# An antibody against a cyclic-phosphate processing Receiver domain

The binder, an antibody Fv, covers a helix and the acidic loop leading into it on a cyclic-phosphate processing Receiver domain-containing protein. Along the helix, hydrophobic side chains are interspersed with negative charges. All structures here are modeled, so read every effect on binding as a prediction, not a measurement.

Target sequence: MIIWLDDLRDPKDYGYPDALWFKTSQKFMDFLDNRSKFYRYVTEWHFDNDLGEGSEMEGYDCLLALEEKLVYGKLPVHDAKLYVHTSNPSAAQKFMLAKESFLKYRITILRNNY

Starting design, numbered sequentially along each chain: VH: QVQLQESGPGLVKPSETLSLTCTVSGFTFSFLRYHWVRQAPGKGLEWLGVIIGTFRRYYNTPFTSRLTISVDTSKNQFSLKLSSVTAADTAVYYCARSKGAGIAHWGQGTLVTVSS VL: EIVLTQSPDFQSVTPKEKVTITCRASQSIGTDLHWYQQKPDQSPKLLIKHASTLQSGIPSRFSGSGSGTDFTLTINSLEAEDAATYYCQQTFSELNTFGQGTKLEIK

The predicted pose of the binder on its target:
């Protein structure tokens, strides 16, 4: 299962036609809060930071919420990659600071500049 | 619909611990940022710190050794403890809530006076 | 620490005139700057988020602009109720900071 959090980039155009596409932070958070039993099937997470005016939070805030689920054991440990799509250098830097924390849960954060 | 209300003693003696609680009504279970901000009489706003979610804390540098922010989700509350206070800590204390940008929800503020 | 320096500290302005207030950051903060209005004995009120996005319920005479280090709050056609102190805030760092404030008086 591939998770795609991005308001503008269509995952089909990037070779991920079967990705779950979340265009807003609110829909992503609903998935996190209500779909915990499916998380062990996630192999890739794709995060942009700027989610547009329709979102209450940025992609980085969604990353912190995902980390909280992992810390409290509300999300099973799963082998996955987390790709950071943002072109914003400061946002990308914030995501990369979380790399060591996510490695504890077998999630490798990688920068992927589109 | 979201309302924040500070509570706690209005007078604290020097060297003691200032302790405040913020009660949040209309609270959602979404991942949020909870701030403490203070304002000395006649002065500007001073950001003290934030708790993000339930455990991630960032404190303004001068306060890192004295400040503790915590949250109790079962009571819809978050709190401030500031140890070893002096007269310089006399201020109006605001609790506040933000999502990802800008602080849209503020408490009414509570004056705390540090005096012998 | 990211320092925000506002200018001017104080301004007295005639009603219906255009007012500009500036905020300068000690380093680039992208657009992670927000503007607040505070009237005497009241809590701060969010006006502008992300440098230029008007908060819901704020009159359209308020606008914001800028990115990087230089930011401007503009009040087009000032009204008497706009007498207040204005603050900028950065959220580029999780260690937030406020500017020192700009007091605006009408006359």
């Amino acid at each position: 299962m591939i998770i795609w959090l991005d308001d503008l980039r269509d995952p089909k155009d990037y070779g991920y036609p079967d990705a779950l596409w979340f265009k807003t932070s609110q829909k992503f958070m609903d998935f996190l809060d209500n779909r915990s039993k499916f998380y062990r099937y996630v192999t890739e997470w794709h995060f942009d930071n700027d989610l547009g005016e329709g979102s209450e939070m940025e992609g980085y805030d969604c990353l912190l919420a995902l980390e909280e689920k992992l810390v409290y054991g509300k999300l099973p440990v799963h082998d996955a990659k987390l790709y950071v799509h943002t072109s914003n250098p400061s946002a990308a830097q914030k995501f990369m600071l979380a790399k060591e924390s996510f490695l504890k849960y077998r999630i490798t954060i990688l920068r992927n500049n589109y | 619909q979201v309302q924040l209300q500070e509570s706690g003693p209005g007078l604290v003696k020097p060297s003691e611990t200032l302790s405040l609680t913020c009660t949040v009504s209309g609270f959602t279970f979404s991942f949020l940022r909870y701030h403490w901000v203070r304002q000395a009489p006649g002065k500007g706003l001073e950001w003290l710190g934030v708790i993000i979610g339930t455990f991630r804390r960032y404190y303004n540098t001068p306060f890192t050794s004295r400040l503790t922010i915590s949250v109790d989700t079962s009571k819809n509350q978050f709190s401030l403890k500031l140890s070893s206070v002096t007269a310089a800590d006399t201020a109006v204390y605001y609790c506040a809530r933000s999502k990802g940008a800008g602080i849209a929800h503020w408490g009414q503020g509570t004056l705390v006076t540090v005096s012998s | 620490e990211i320092v925000l320096t506002q200018s001017p500290d104080f301004q007295s302005v005639t009603p219906k005139e255009k007012v500009t207030i500036t905020c300068r950051a000690s380093q680039s903060i992208g657009t992670d700057l927000h503007w607040y209005q505070q009237k005497p004995d009241q809590s701060p009120k969010l006006l502008i988020k992300h440098a230029s996005t008007l908060q819901s319920g704020i009159p359209s005479r308020f606008s914001g602009s800028g990115s990087g280090t230089d930011f401007t709050l503009t009040i087009n056609s000032l009204e008497a109720e706009d007498a207040a102190t204005y603050y900028c805030q950065q959220t580029f760092s999780e260690l937030n900071t406020f500017g020192q404030g700009t007091k605006l008086e009408i006359k």

At the start, heavy-chain loops CDR-H1 and CDR-H2 lie against the helix from target Asp61 to Tyr72, while CDR-H3 meets target Glu56 in the loop. Light Phe92 rests on target Ser90.

## The helix face and the loop beside it

Trial 1 makes the edit heavy T54W in CDR-H2. The threonine rests against target Glu68, hydrogen-bonds to it through both backbone and side chain, and also bonds to target Tyr72. The variant ranks worse than the starting design. Tryptophan keeps the backbone bond and lies against both residues, but the side-chain bonds disappear. Extra bulk apparently cannot replace a well-placed hydroxyl.

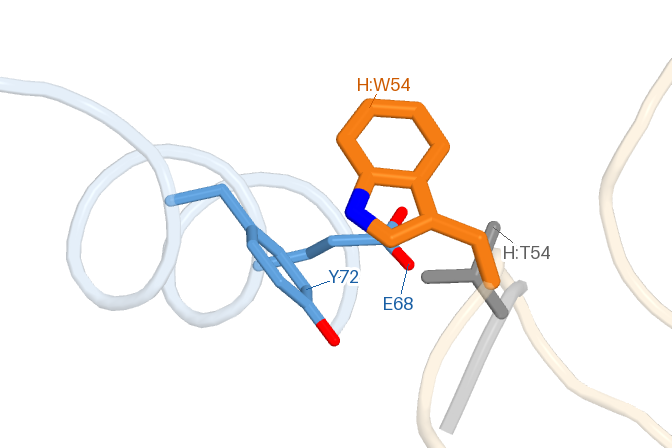
Heavy T54W beside target Glu68 and Tyr72, with the old side chain gray, the new one orange and target residues blue. Throughout, dashed lines are the polar contacts of just the one model drawn; the text goes by what most predictions agree on, which may be fewer bonds.

Trial 2 tests heavy S98N in CDR-H3, where the serine has no consistent contact with the target. The edit is predicted to boost binding greatly and is carried forward. Asparagine itself only grazes target Glu56, but heavy Lys99 gains a hydrogen bond to the backbone of target Glu53, and heavy Gly100 forms a backbone-to-backbone bond with Glu56. The benefit is probably indirect, with asparagine favoring a loop shape that lets its neighbors engage.

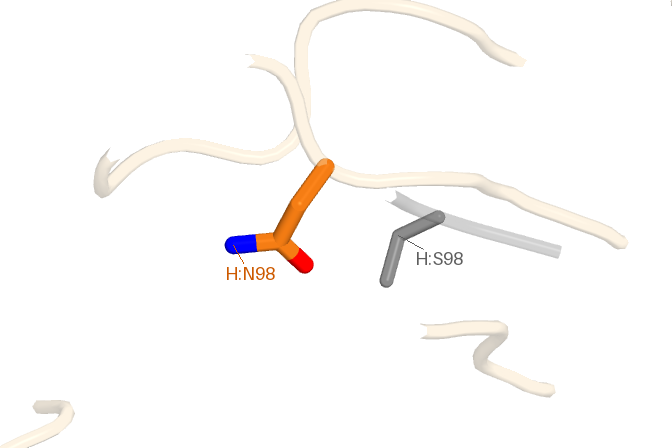
Heavy S98N, with no target residue near enough to be drawn.

Trial 3 adds a hydroxyl with heavy F31Y in CDR-H1. The phenylalanine nestles against target Met57, Leu64, Ala65 and Glu68. Compared with the best design so far, this variant ranks far worse. Tyrosine reaches target Met29 but leaves Leu64, while heavy Thr54 loses its backbone bond and packing with Glu68 and its bond to target Tyr72. Fitting a polar tip into this largely hydrophobic patch seems to disturb the neighboring loop too.

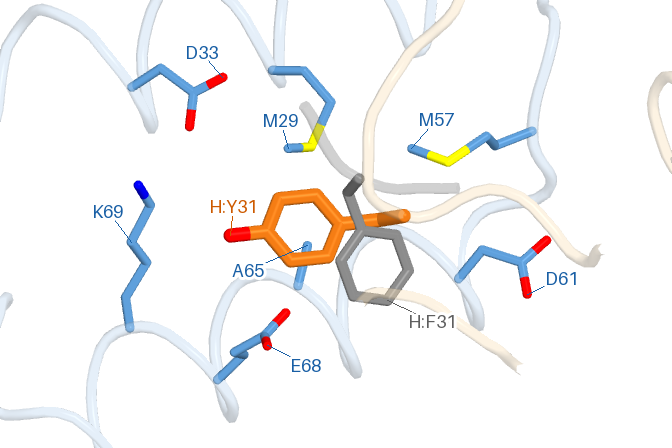
Heavy F31Y among target residues including Met29, Met57, Ala65 and Glu68.

Trial 4 reverses a charge in CDR-H2 with heavy R56E. The arginine forms a salt bridge with target Glu67, lies along target Leu64 and hydrogen-bonds to that leucine's backbone. The edit is predicted to destabilize the complex. Glutamate gives up those interactions and sits close to Glu67, and heavy Phe31 and Thr54 each lose some packing. Replacing attraction with repulsion is the likely cause.

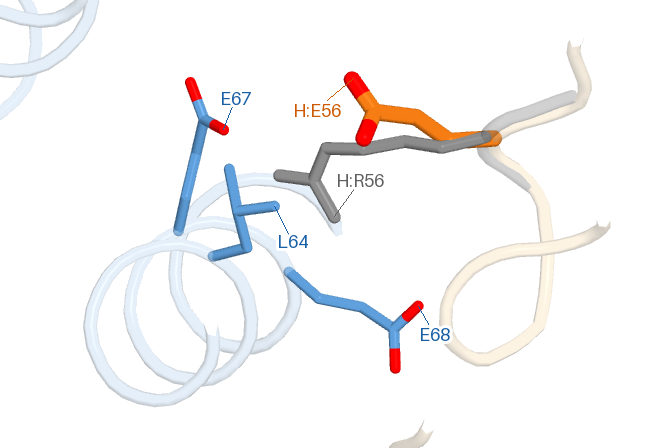
Heavy R56E with target Leu64, Glu67 and Glu68.

## CDR-H3 and the acidic loop

Trial 5 introduces heavy A101D, where the alanine just brushes target Glu58. The variant underperforms by a wide margin in silico. Aspartate finds no lasting partner, and the binder shifts on the target. Heavy Arg97 loses a salt bridge with target Glu56, and the hydrogen bonds gained in trial 2 vanish. An added negative charge plausibly pushes CDR-H3 away from this glutamate-rich loop.

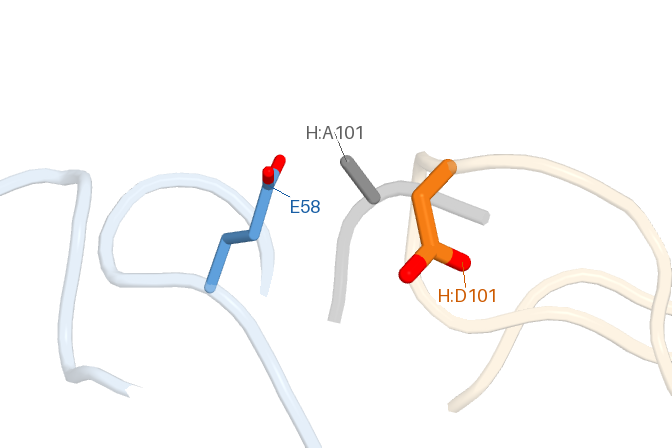
Heavy A101D near target Glu58.

Trial 6, heavy K99S, shortens the lysine that bonds to the backbone of target Glu53. The variant ranks about the same, and lysine stays. Serine hydrogen-bonds to target Glu56 instead. One polar contact appears to substitute for another, which suggests that this particular positive charge is dispensable.

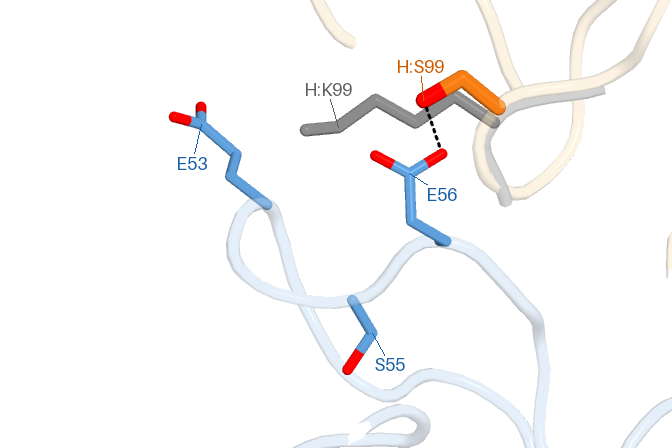
Heavy K99S alongside target Glu53, Ser55 and Glu56.

## Around the rim of the interface

Trial 7 places heavy F55I in CDR-H2, where the ring leans on target Glu68, Val71 and Tyr72. The edit is predicted to be tolerated, with no clear gain, and is not kept. Isoleucine covers the same residues and adds a backbone hydrogen bond to Glu68, although heavy Thr54 stops packing there. This spot seems to need a hydrophobic side chain, but not necessarily an aromatic one.

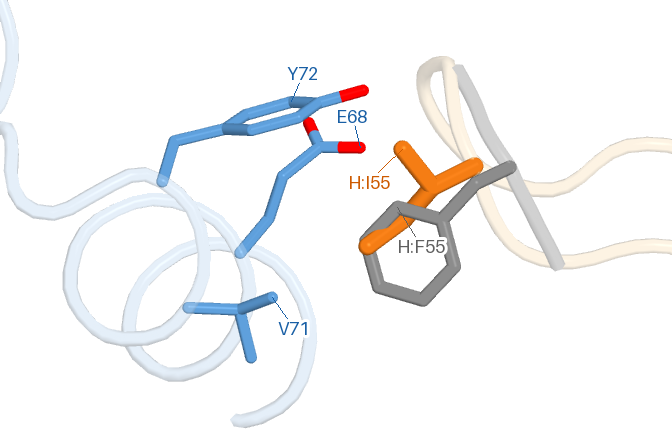
Heavy F55I against target Glu68, Val71 and Tyr72.

Trial 8 makes heavy F29N, replacing a CDR-H1 phenylalanine that has no persistent contact with the target. The edit is predicted to diminish binding sharply. Asparagine only skims target Asp33, and heavy Phe31 loses its contact with target Met57. The original ring may support CDR-H1 from within, as hydrophobic residues at this position often do in antibodies.

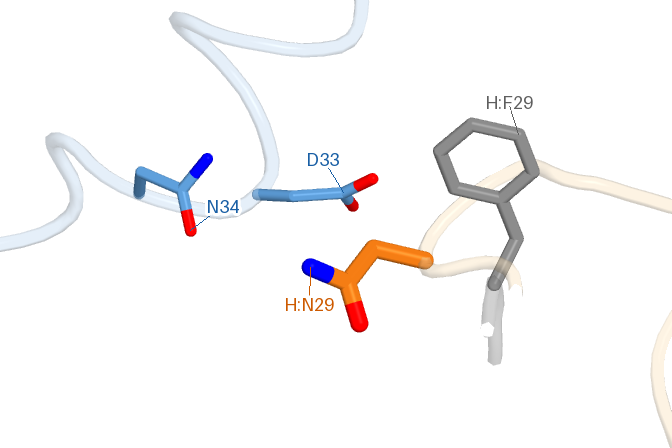
Heavy F29N near target Asp33 and Asn34, with the old binder superimposed on the new pose.

Trial 9 tries heavy A101R at the alanine that lightly touches target Glu58. The variant ranks level with the best design so far, so alanine remains. Arginine lies against Glu58 and forms a salt bridge with it, but also approaches the positive charge of target Lys94. Attraction and repulsion may cancel. Taken with trial 5, this suggests that the position accepts a positive charge much more readily than a negative one.

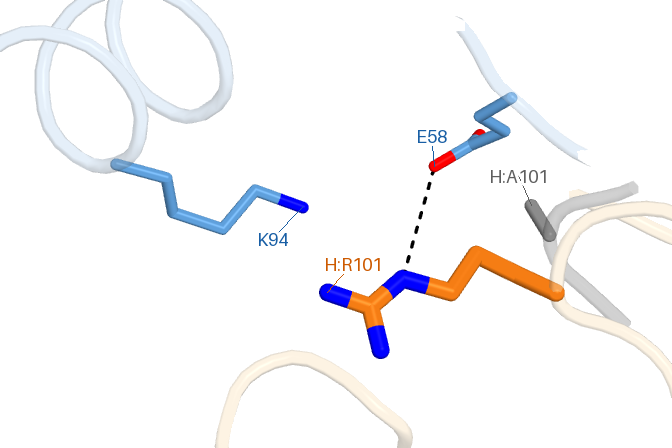
Heavy A101R with target Glu58 and Lys94.

## CDR-H1 and the patch around target Met57

Trial 10 tests heavy F29R, again replacing the phenylalanine with no regular target partner. The edit is predicted to be highly damaging. Arginine makes only glancing contact with target Met29, and heavy Lys99 loses its bond to the backbone of target Glu53. These small changes hardly explain the result. Since both polar replacements fare badly, a structural role for the ring is the likelier explanation.

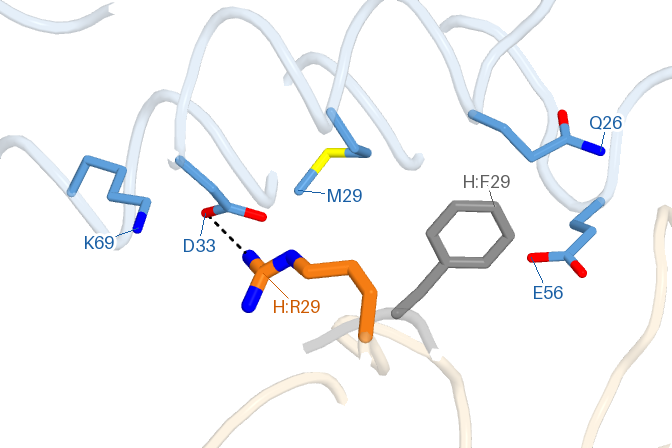
Heavy F29R with nearby target residues, including Gln26, Met29 and Asp33.

Trial 11 removes a side chain with heavy L32G. The leucine makes no sustained contact with the target. This variant outperforms the best design so far in silico, and the edit is carried forward alongside heavy S98N. Glycine has only a faint contact with target Met57, too little to account for the gain. It may relieve crowding or let the backbone settle between heavy Phe31 and Arg33, which both engage the helix.

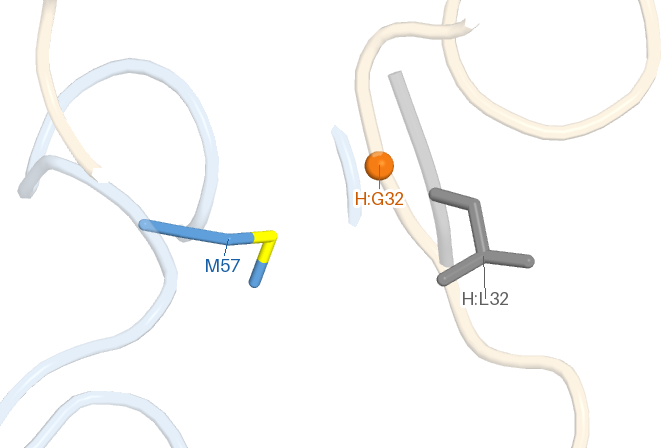
Heavy L32G next to target Met57.

Trial 12 repeats heavy F31Y, now with glycine next door. The phenylalanine still sits against target Met57, Leu64, Ala65 and Glu68. The edit is predicted to destabilize the complex severely. Tyrosine leaves Glu68 and packs against and hydrogen-bonds to target Asp61, where heavy Arg33 loses its packing. Heavy Arg56 loses its bond to Leu64, and the salt bridge with target Glu56 passes from heavy Arg97 to Lys99. As in trial 3, accommodating the hydroxyl appears to cost contacts elsewhere.

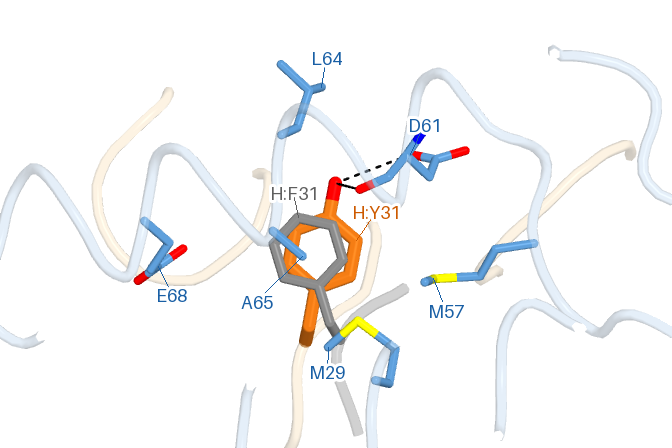
Heavy F31Y among target residues including Met57, Asp61, Leu64 and Ala65.

Trial 13, heavy F31R, puts a charged side chain in place of the same ring on target Met57, Leu64, Ala65 and Glu68. The variant ranks far worse. It cannot be placed reliably on the target, so its contacts are unknown. Despite the acidic residues nearby, arginine is presumably a poor match for the hydrophobic center of this patch.

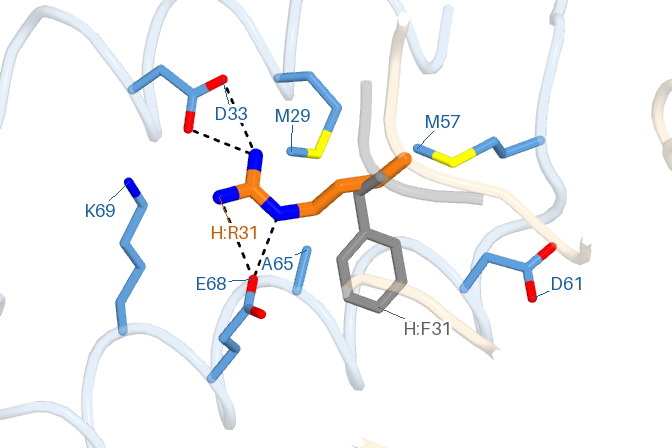
Heavy F31R with target residues including Met57, Asp61, Ala65 and Glu68.

## The heavy-chain loops from helix to acidic loop

Trial 14 makes heavy I52T in CDR-H2. In the best design so far, the isoleucine is in only slight contact with target Leu64 and Glu68. The edit is predicted to diminish binding greatly. No dependable bound arrangement emerges, leaving no contacts to interpret. Isoleucine may brace its loop or shelter the nonpolar surface nearby in a way that the smaller, more polar threonine cannot.

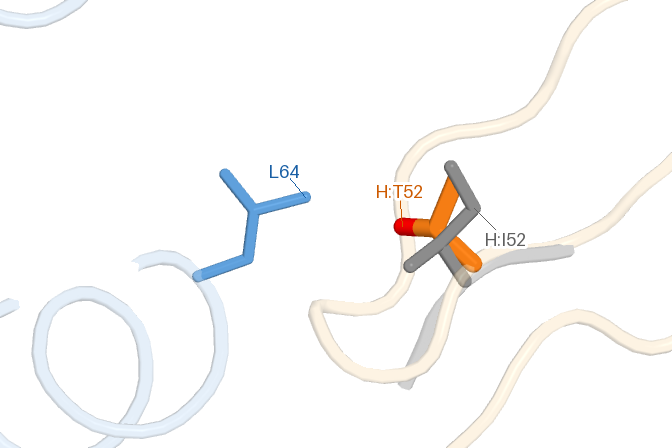
Heavy I52T near target Leu64, with the variant superimposed on the earlier design's pose.

Trial 15 introduces heavy G53H at the adjacent glycine, which just reaches target Glu68. In silico, the variant underperforms badly. Histidine presses against Glu68, and new contacts include a backbone bond from heavy Thr54 to target Tyr72 and a salt bridge from heavy Lys99 to target Glu56. However, heavy Arg33 and Thr54 lose packing, and heavy Arg56 loses its bond to target Leu64. The added side chain probably forces a less favorable fit, despite the contacts it creates.

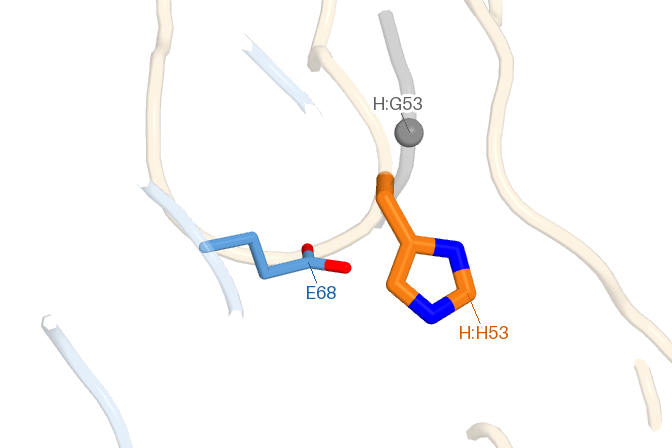
Heavy G53H beside target Glu68.

Trial 16 tests heavy F31I, exchanging the ring on target Met57, Leu64, Ala65 and Glu68 for a branched hydrocarbon. The edit is predicted to be very damaging. Isoleucine retains Met57 and Ala65 and picks up target Met29, but no longer packs against Leu64 or Glu68. A new hydrogen bond from heavy His105 to target Glu56 does not compensate. Hydrophobicity alone seems insufficient without the reach and flat shape of phenylalanine.

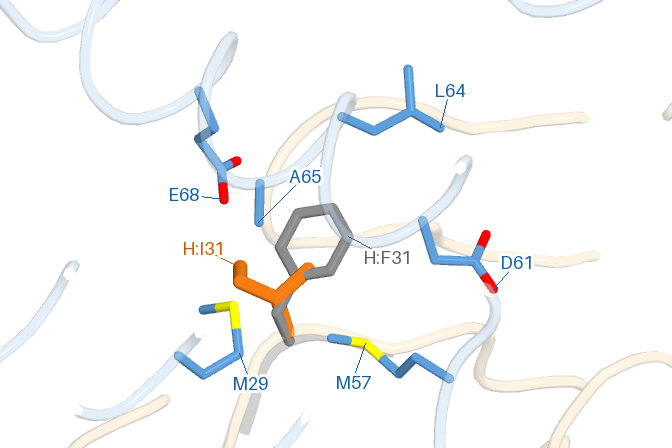
Heavy F31I among target residues including Met29, Met57, Leu64 and Ala65.

Trial 17 makes heavy G100K in CDR-H3, where the glycine backbone bonds to the backbone of target Glu56. The variant ranks far worse. Lysine stretches along target Glu56, Met57 and Glu58 and bonds to the backbone of target Gly52, but the original backbone bond is gone. So are the heavy Arg97 salt bridge and some packing by heavy Phe31 and Arg33. Glycine likely permits a close approach that matters more than a complementary charge.

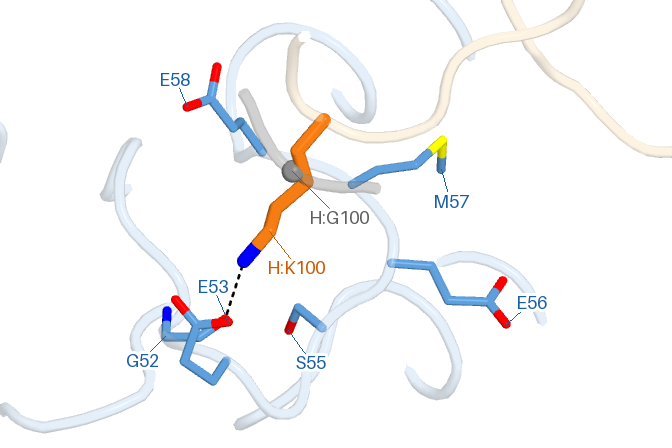
Heavy G100K along the target loop, including Gly52, Glu56, Met57 and Glu58.

## The interface as a whole

The best design overall carries heavy L32G/S98N. It ranks far better than the start, and its interface is modeled with confidence.

Final design: VH: QVQLQESGPGLVKPSETLSLTCTVSGFTFSFGRYHWVRQAPGKGLEWLGVIIGTFRRYYNTPFTSRLTISVDTSKNQFSLKLSSVTAADTAVYYCARNKGAGIAHWGQGTLVTVSS VL: EIVLTQSPDFQSVTPKEKVTITCRASQSIGTDLHWYQQKPDQSPKLLIKHASTLQSGIPSRFSGSGSGTDFTLTINSLEAEDAATYYCQQTFSELNTFGQGTKLEIK

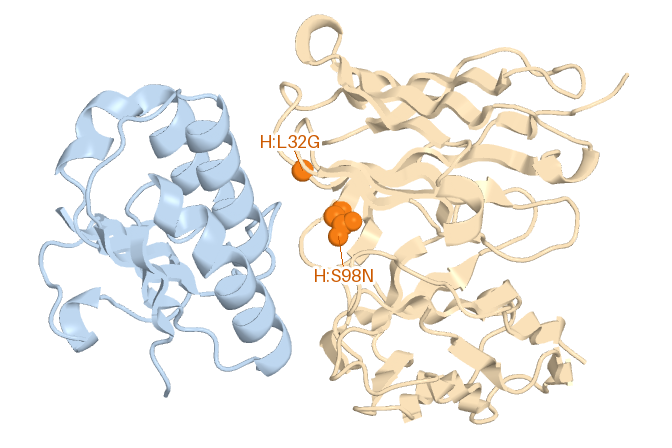
The whole final complex, with the target pale blue, the binder pale orange and side chains that differ from the start as orange spheres.

On the target helix, the predictions favor phenylalanine at heavy 31, a small hydrogen-bonding side chain at heavy 54 and a hydrophobic one at heavy 55. Heavy Arg33 and Arg56 supply positive charges for target Asp61 and Glu67.

At the acidic loop, they favor heavy Gly100 and Arg97 holding target Glu56, with asparagine at heavy 98 apparently shaping the approach. Heavy 99 accepts lysine or serine, and heavy 101 alanine or arginine. Light Lys49, His50, Asp32 and Thr91 add polar contacts with target Glu53, Glu58, Ser90 and Lys94, respectively, though no trial tests them.

Residues with little direct contact matter too: the predictions prefer phenylalanine at heavy 29, glycine at heavy 32 and isoleucine at heavy 52. They argue against acidic residues at heavy 56 or 101, bulky replacements at heavy 53, 54 or 100, and even as small a change to heavy Phe31 as an added hydroxyl.